# Tuning a nanobody against YceD

The target is the large ribosomal RNA subunit accumulation protein YceD from Piscirickettsiaceae, possibly a single domain of it. All structures and binding outcomes here come from computation, and none was measured.

Target sequence: MSKRLPDLIEPSQAARNGQQYRLAIAQSRFPRLMEMLQDDGAREVDVALDFFEEPETGYPAFTLTLKTPLSLQCQRTLEAYDEPVDETYTAVVVNDEAEAKLVPEQYDTWLLEAPKLNPWQMIEDELLLAIPQVPRKPGEPLVWLDGDAAAEAEENPFAALKDLMKKH

Starting nanobody: EVQLVESGGGVVQPGGSLRLSCAASGSIYSVLAKAWYRQAPGKQRELVALIRGTGRINSADSVKGRFTISRVNAKDTVYLQMNSLRPEDTALYYCYMLDFVRGALIEYWGQGTLVTVSS

Modelled complex:
Amino acid sequence: MSKRLPDLIEPSQAARNGQQYRLAIAQSRFPRLMEMLQDDGAREVDVALDFFEEPETGYPAFTLTLKTPLSLQCQRTLEAYDEPVDETYTAVVVNDEAEAKLVPEQYDTWLLEAPKLNPWQMIEDELLLAIPQVPRKPGEPLVWLDGDAAAEAEENPFAALKDLMKKH
Amino acid sequence: EVQLVESGGGVVQPGGSLRLSCAASGSIYSVLAKAWYRQAPGKQRELVALIRGTGRINSADSVKGRFTISRVNAKDTVYLQMNSLRPEDTALYYCYMLDFVRGALIEYWGQGTLVTVSS
């Protein structure tokens, strides 16, 4: 297992070598993520990244697991709270649509548009995408605060979410 | 302000193909994701396919192998190639882009393009 996350990974070589990464990376190492956090980012992202050759296609593949608590601002209370991230996925690396069509349906695909994969950007983008559109503390009810919110939801599907974030 | 404009919807017989296109007008900064969603009558809007800025693609199980999301890196565009269309693919298809701007995640939605698959 590697002790450091490289800046770039060549997926074919990493897959042939069965390369594995097990790291705890300070959240502060991710500058765009830091713009969203309510704390100093001293807590860590637990990263497991395993490269392998997909048995059916022979294409490079990887499994990524990310675990970390994100200190976010609750949109209703304006208080900081922890949003847990616990994400795992497996993707097959492909160079174009023709290769993507050969990938078994249970996998995601990763369209490789440069010779190498940037794991730092990959991890940061996944963390940013795990942030809820409207962050809310666990245990808050998702109930309408007035009778007209359901009608607005039918016409504007995001208007009802804003009303649900109001707390009385 | 950014507006997303979809095109390519229409009426097609089962087994047919359509290609949807979406273009952004205005300034987009750091695109985290581009996607297609769809909403059939009486159903909730659902993700069809998403491509991340880094290149990772997800597709709904119901469309895997038939639909392909793609983009052109030099343009603020996203495409959906839809093959082997079925009546249950009939829906309003929405373009979606997620932008990251100075510590904020901003969603952009198109108005939708109608796809009708009828025998």

Numbering runs sequentially along each chain rather than following an antibody scheme. The nanobody lays its CDR2 loop along a target strand, forming backbone hydrogen bonds with Thr109 and Leu111. Its CDR3 rests on the target's Arg32, Glu35, Met36 and Leu128.

Each round alters the baseline, the best design so far. Replaced residues belong to the binder, and their contact partners to the target.

## Round 1: p.Gly53Pro/p.Arg56Leu/p.Leu105Ala

Gly53 has no steady partner, and Leu105 touches Met36 and Ile131. Arg56 lies against Tyr89 and Trp110, forming salt bridges with Asp108 and Glu126. What do proline, leucine and alanine do here?

Result: Predicted affinity falls sharply, and no reliable pose emerges. The missing arginine charge is one plausible cause among three changes.

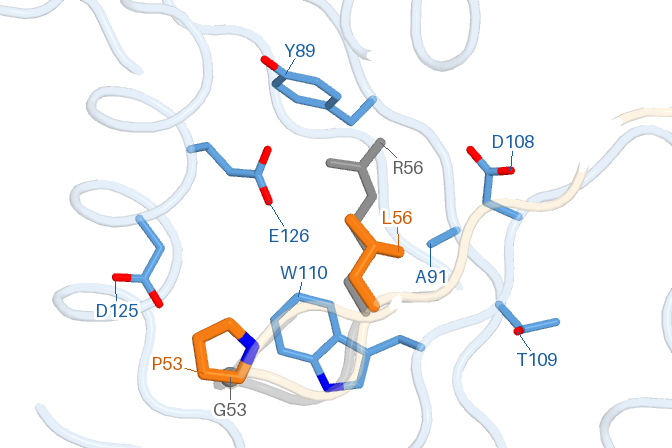
p.Arg56Leu and p.Gly53Pro near Tyr89, Asp108, Trp110 and Glu126, with old side chains gray, new ones orange and target residues blue. In every panel, a dashed line is a polar contact in that particular model; the description keeps to bonds found in a majority of the models.

## Round 2: p.Leu32Met/p.Asn58Tyr/p.Arg102Leu

Leu32 rests on Leu128, Asn58 hydrogen-bonds to Asp108, and Arg102 grazes Glu35. How does a more hydrophobic trio fare?

Result: It is predicted to weaken binding greatly. The model cannot place the nanobody with confidence, so contacts offer no explanation.

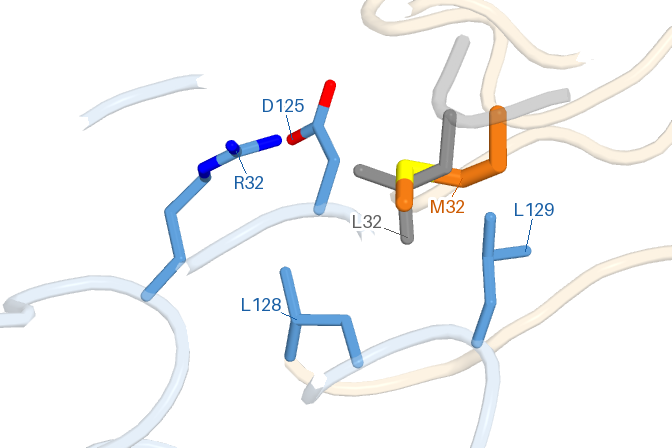
p.Leu32Met beside Asp125, Leu128 and Leu129.

## Round 3: p.Arg52Met/p.Ile57Ala/p.Glu107Leu

Arg52 forms a salt bridge with Glu126 and touches Leu129. Ile57 bonds to Thr109 through its backbone, and Glu107 meets Gln133. What follows from removing two charges and shortening a side chain?

Result: Predicted affinity rises greatly, and this becomes the baseline. Met52 lies against Asp125 and Leu129, and Ala57 keeps the backbone bond. The binder's Leu107, Tyr37 and Tyr96 now reach Pro157. Added nonpolar contact may outweigh the lost salt bridge.

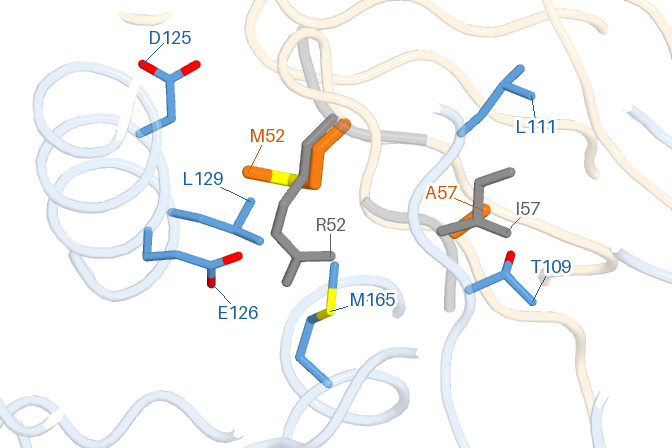
p.Arg52Met and p.Ile57Ala with Thr109, Asp125, Glu126 and Leu129.

## Round 4: p.Phe100Tyr/p.Arg102Gln

Phe100 nestles among Arg32, Glu35, Met36 and Leu128, while Arg102 brushes Glu35. Do an added hydroxyl and a neutral amide matter?

Result: Predicted affinity holds about level, so the baseline stays. Tyr100 keeps the other three contacts and hydrogen-bonds to Glu35, which Gln102 only skims. Either aromatic ring seems to fit.

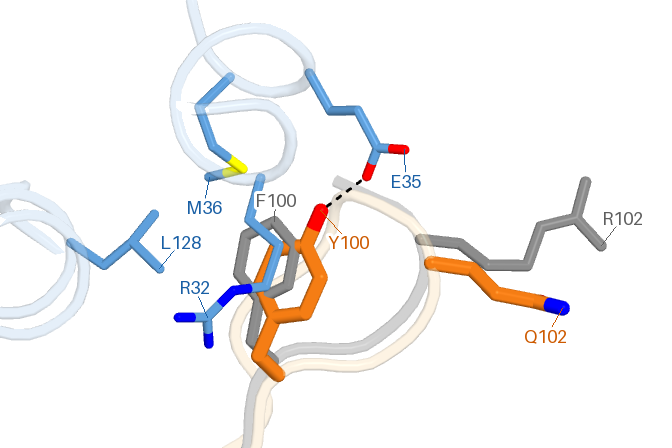
p.Phe100Tyr and p.Arg102Gln by Arg32, Glu35, Met36 and Leu128.

## Round 5: p.Thr54Glu/p.Gly55Trp/p.Arg56Phe

Thr54 touches Trp110, Gln121 and Asp125, Gly55 bonds to Leu111's backbone, and Arg56 holds two salt bridges. How does CDR2 take an acid and two rings?

Result: Predicted affinity drops steeply. Glu54 makes a backbone hydrogen bond with Trp110, Trp55 reaches Leu117 and Met122, and Phe56 finds Phe62 and Tyr89. The new packing apparently cannot offset losing the Leu111 bond and both salt bridges.

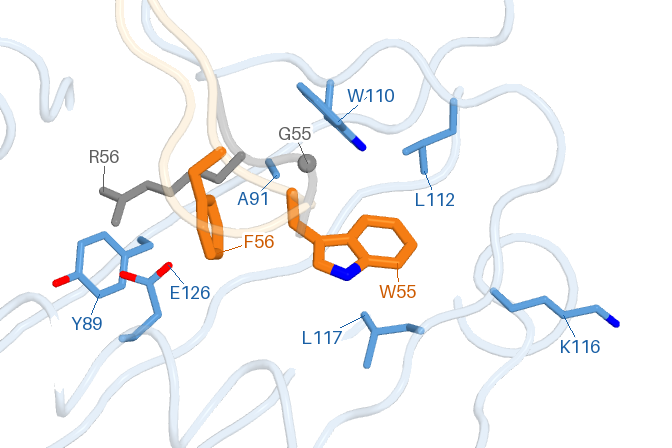
p.Arg56Phe and p.Gly55Trp among Tyr89, Trp110, Leu117 and Glu126.

## Round 6: p.Ile28Leu/p.Thr54Ser

Ile28 has no lasting contact, while Thr54 sits against Trp110, Gln121 and Asp125. What comes of two conservative replacements?

Result: They are predicted to strengthen binding, and both carry forward. Leu28 still lacks a steady partner. Ser54 keeps threonine's neighbors and adds a backbone hydrogen bond with Asp125, perhaps because a smaller residue settles closer.

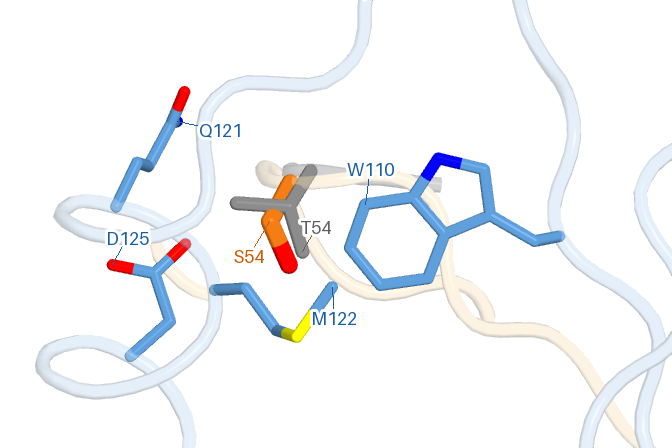
p.Thr54Ser next to Trp110, Gln121 and Asp125.

## Round 7: p.Met52Ala/p.Ser54Asp

Met52 covers Asp125 and Leu129, and Ser54 bonds to Asp125. What happens with alanine and aspartate?

Result: Predicted affinity falls. Ala52 hardly reaches Leu129, while Asp54 puts negative charge near Asp125 and Glu126. Lost packing and repulsion probably both contribute.

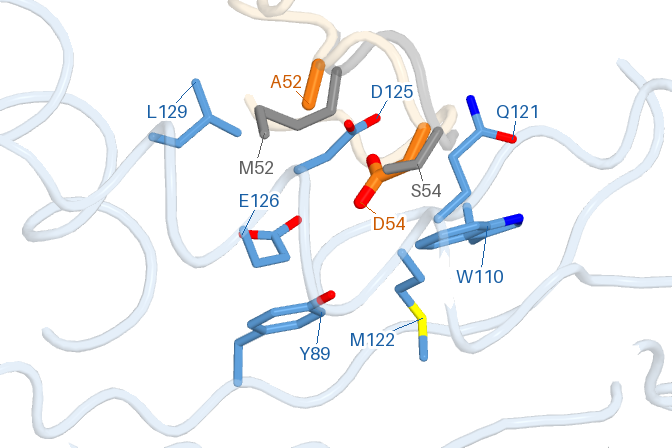
p.Ser54Asp and p.Met52Ala near Asp125, Glu126 and Leu129.

## Round 8: p.Ala35Asp/p.Leu50Ile/p.Ser54Leu

Ala35 has no steady partner, Leu50 touches Leu161, and Ser54 adjoins Trp110, Gln121 and Asp125. How does this combination behave?

Result: It is predicted to weaken binding substantially. Ile50 adds Leu164, and Leu54 trades Asp125 for Met122. Leucine may be too bulky there. Asp35 has no steady target contact, but could disturb the nanobody's own fold.

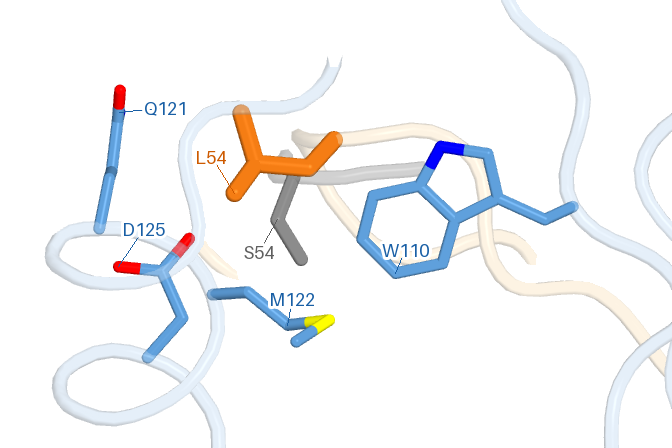
p.Ser54Leu with Trp110, Gln121, Met122 and Asp125.

## Round 9: p.Arg56Gly/p.Tyr96Trp/p.Leu107Pro

Arg56 links Asp108 and Glu126, Tyr96 rests on Pro157, and Leu107 touches Gln133 in the current baseline. What do glycine, tryptophan and proline bring?

Result: Predicted affinity falls a long way. Trp96 adds Leu161 and Pro107 keeps Gln133, but Gly56 merely brushes Thr109 and Trp110. Losing arginine's packing and salt bridges is the likeliest cause.

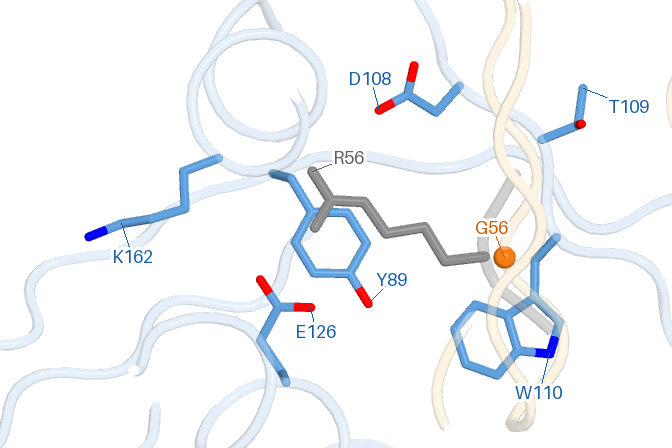
p.Arg56Gly amid Tyr89, Asp108, Trp110 and Glu126.

## Round 10: p.Ser30Tyr/p.Tyr96Trp/p.Gly103Met

Ser30 hydrogen-bonds to Arg32, Tyr96 touches Pro157, and Gly103's backbone bonds to Glu35. What if all three grow?

Result: Predicted affinity rises, giving a new baseline. Tyr30 hydrogen-bonds to Arg32, Gln121 and Asp125, and Met103 adds packing against Glu35. These gains plausibly compensate for Trp96 having no steady contact and the binder's Ser54 losing its Asp125 bond.

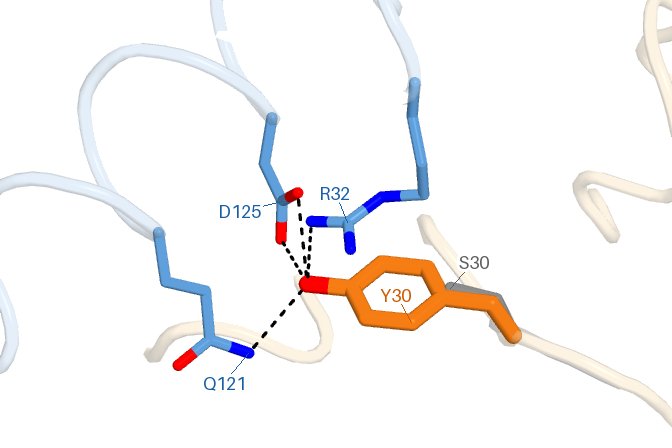
p.Ser30Tyr facing Arg32, Gln121 and Asp125.

## Round 11: p.Leu50Ala/p.Gly55Lys

Leu50 now lies against Pro157 and Phe158, and Gly55 pairs with Leu111's backbone. What if one shrinks and the other gains a charge?

Result: The pair is predicted to weaken binding severely. Lys55 keeps the backbone bond and touches Trp110 and Glu113, while Ala50 only grazes Leu161 and Leu164. The binder's Ile51 also leaves Leu111. Lost hydrophobic packing or strain in the loop could be responsible.

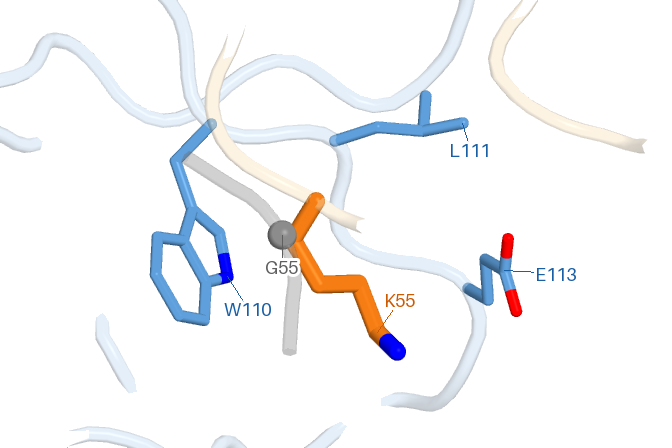
p.Gly55Lys alongside Trp110, Leu111 and Glu113.

## Round 12: p.Ala57Gly/p.Ser59Asn/p.Leu98Met

Ala57 bonds to Thr109's backbone, Ser59 skims Leu161, and Leu98 skims Leu129. Do these replacements shift the balance?

Result: Predicted affinity is essentially unchanged, and the baseline stands. Gly57 adds a second Thr109 bond, Asn59 brushes Leu164, and Met98 meets Phe158. The binder's Arg56 loses packing against Glu126, possibly cancelling the gains.

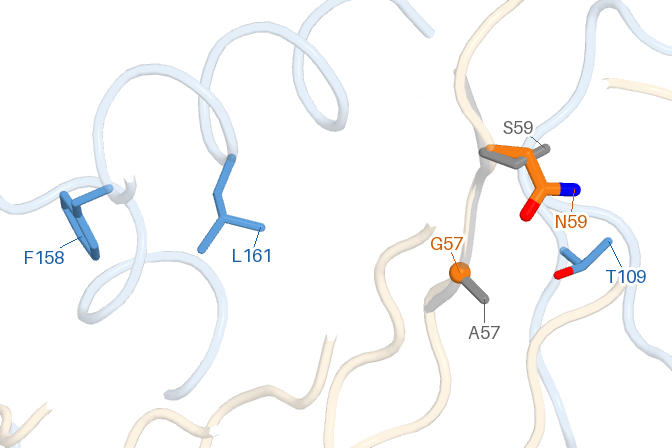
p.Ala57Gly and p.Ser59Asn near Thr109, Phe158 and Leu161.

## Round 13: p.Tyr30Arg/p.Arg56Ile

Tyr30 bonds to Arg32, Gln121 and Asp125, while Arg56 pairs with Asp108 and Glu126. What if position 30 carries the positive charge instead?

Result: Predicted affinity plunges, with no dependable pose. Isoleucine cannot form salt bridges, and the new Arg30 might repel the target's Arg32.

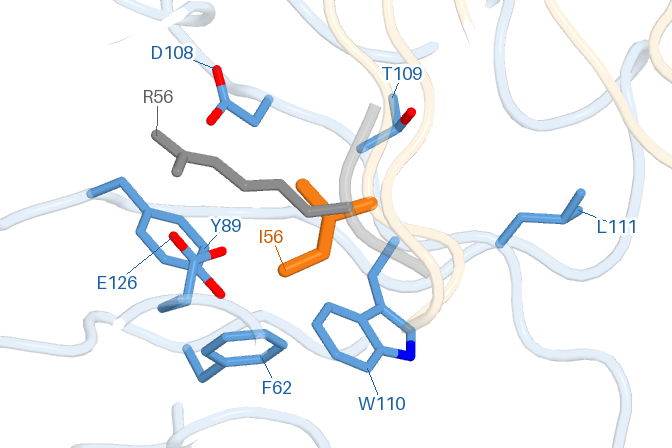
p.Arg56Ile, overlaid on the baseline's pose, with Tyr89, Asp108, Trp110 and Glu126.

## Round 14: p.Met52Arg/p.Ala57Ile/p.Met103Gly

Met52 touches Asp125, Leu129 and Phe158, Ala57 bonds to Thr109, and Met103 lies against Glu35. How do the starting residues perform in this setting?

Result: They are predicted to weaken binding greatly, and the pose shifts. Arg52 regains the Glu126 salt bridge but lacks Asp125 and Phe158, while Ile57 and Gly103 keep only backbone bonds. Packing seems to count for more than this salt bridge.

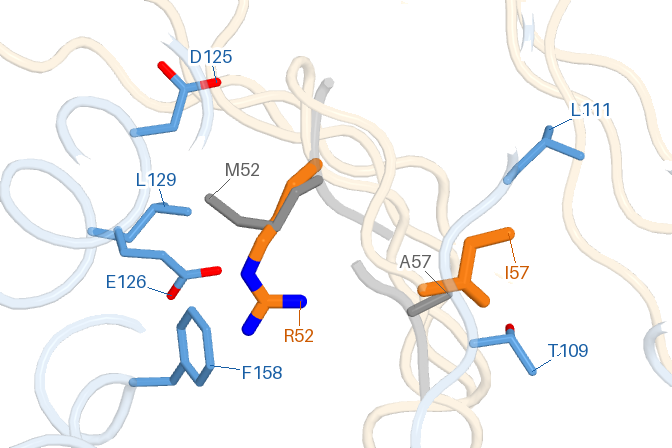
p.Met52Arg and p.Ala57Ile with Thr109, Glu126, Leu129 and Phe158.

## Round 15: p.Met52Arg/p.Asn58Leu/p.Met103Gly

Met52 and Met103 hold the same contacts, and Asn58 hydrogen-bonds to Asp108 while touching Phe158 and Leu161. What happens when leucine at 58 accompanies the two reversions?

Result: Predicted affinity again falls sharply. Arg52 pairs with Glu126, Leu58 scarcely reaches Asp108, and Gly103 lacks packing on Glu35. The repeated loss suggests that one or both methionines matter, though Asn58 may too.

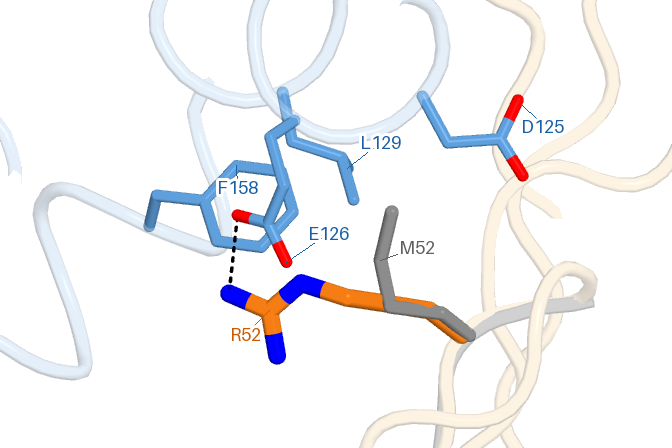
p.Met52Arg beside Asp125, Glu126, Leu129 and Phe158.

## The final design

The round 10 design is best overall, with a confidently modelled interface and far higher predicted affinity than the start. It carries p.Ile28Leu/p.Ser30Tyr/p.Arg52Met/p.Thr54Ser/p.Ile57Ala/p.Tyr96Trp/p.Gly103Met/p.Glu107Leu.

Final nanobody: EVQLVESGGGVVQPGGSLRLSCAASGSLYYVLAKAWYRQAPGKQRELVALIMGSGRANSADSVKGRFTISRVNAKDTVYLQMNSLRPEDTALYYCWMLDFVRMALILYWGQGTLVTVSS

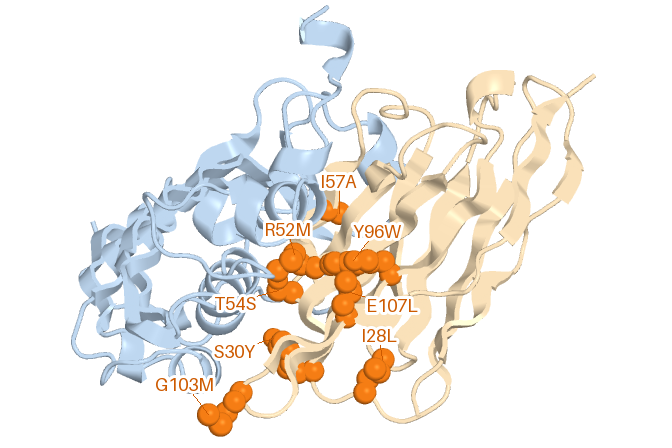
The final complex, with the target pale blue, the binder pale orange and side chains that differ from the start as orange spheres.

## What this target wants

No replacement was tested alone, so each preference is an inference. The predictions favor an interface centered on the binder's CDR2, with Gly55 and a small residue at 57 pairing with the target's strand. They favor Arg56 between the target's Asp108 and Glu126, serine at 54, and Asn58 bonding to Asp108. Hydrophobic Leu50 and Met52 suit the target's patch of Leu129, Pro157 and Phe158.

Around that core, the predictions favor Tyr30 for hydrogen bonding, an aromatic ring at 100, and Met103 against the target's Glu35. They disfavor removing Arg56, enlarging Gly55, placing acidic or bulky side chains at 54, and shrinking 50 or 52 to alanine. Even on this acidic surface, they favor methionine's packing at 52 over another salt bridge.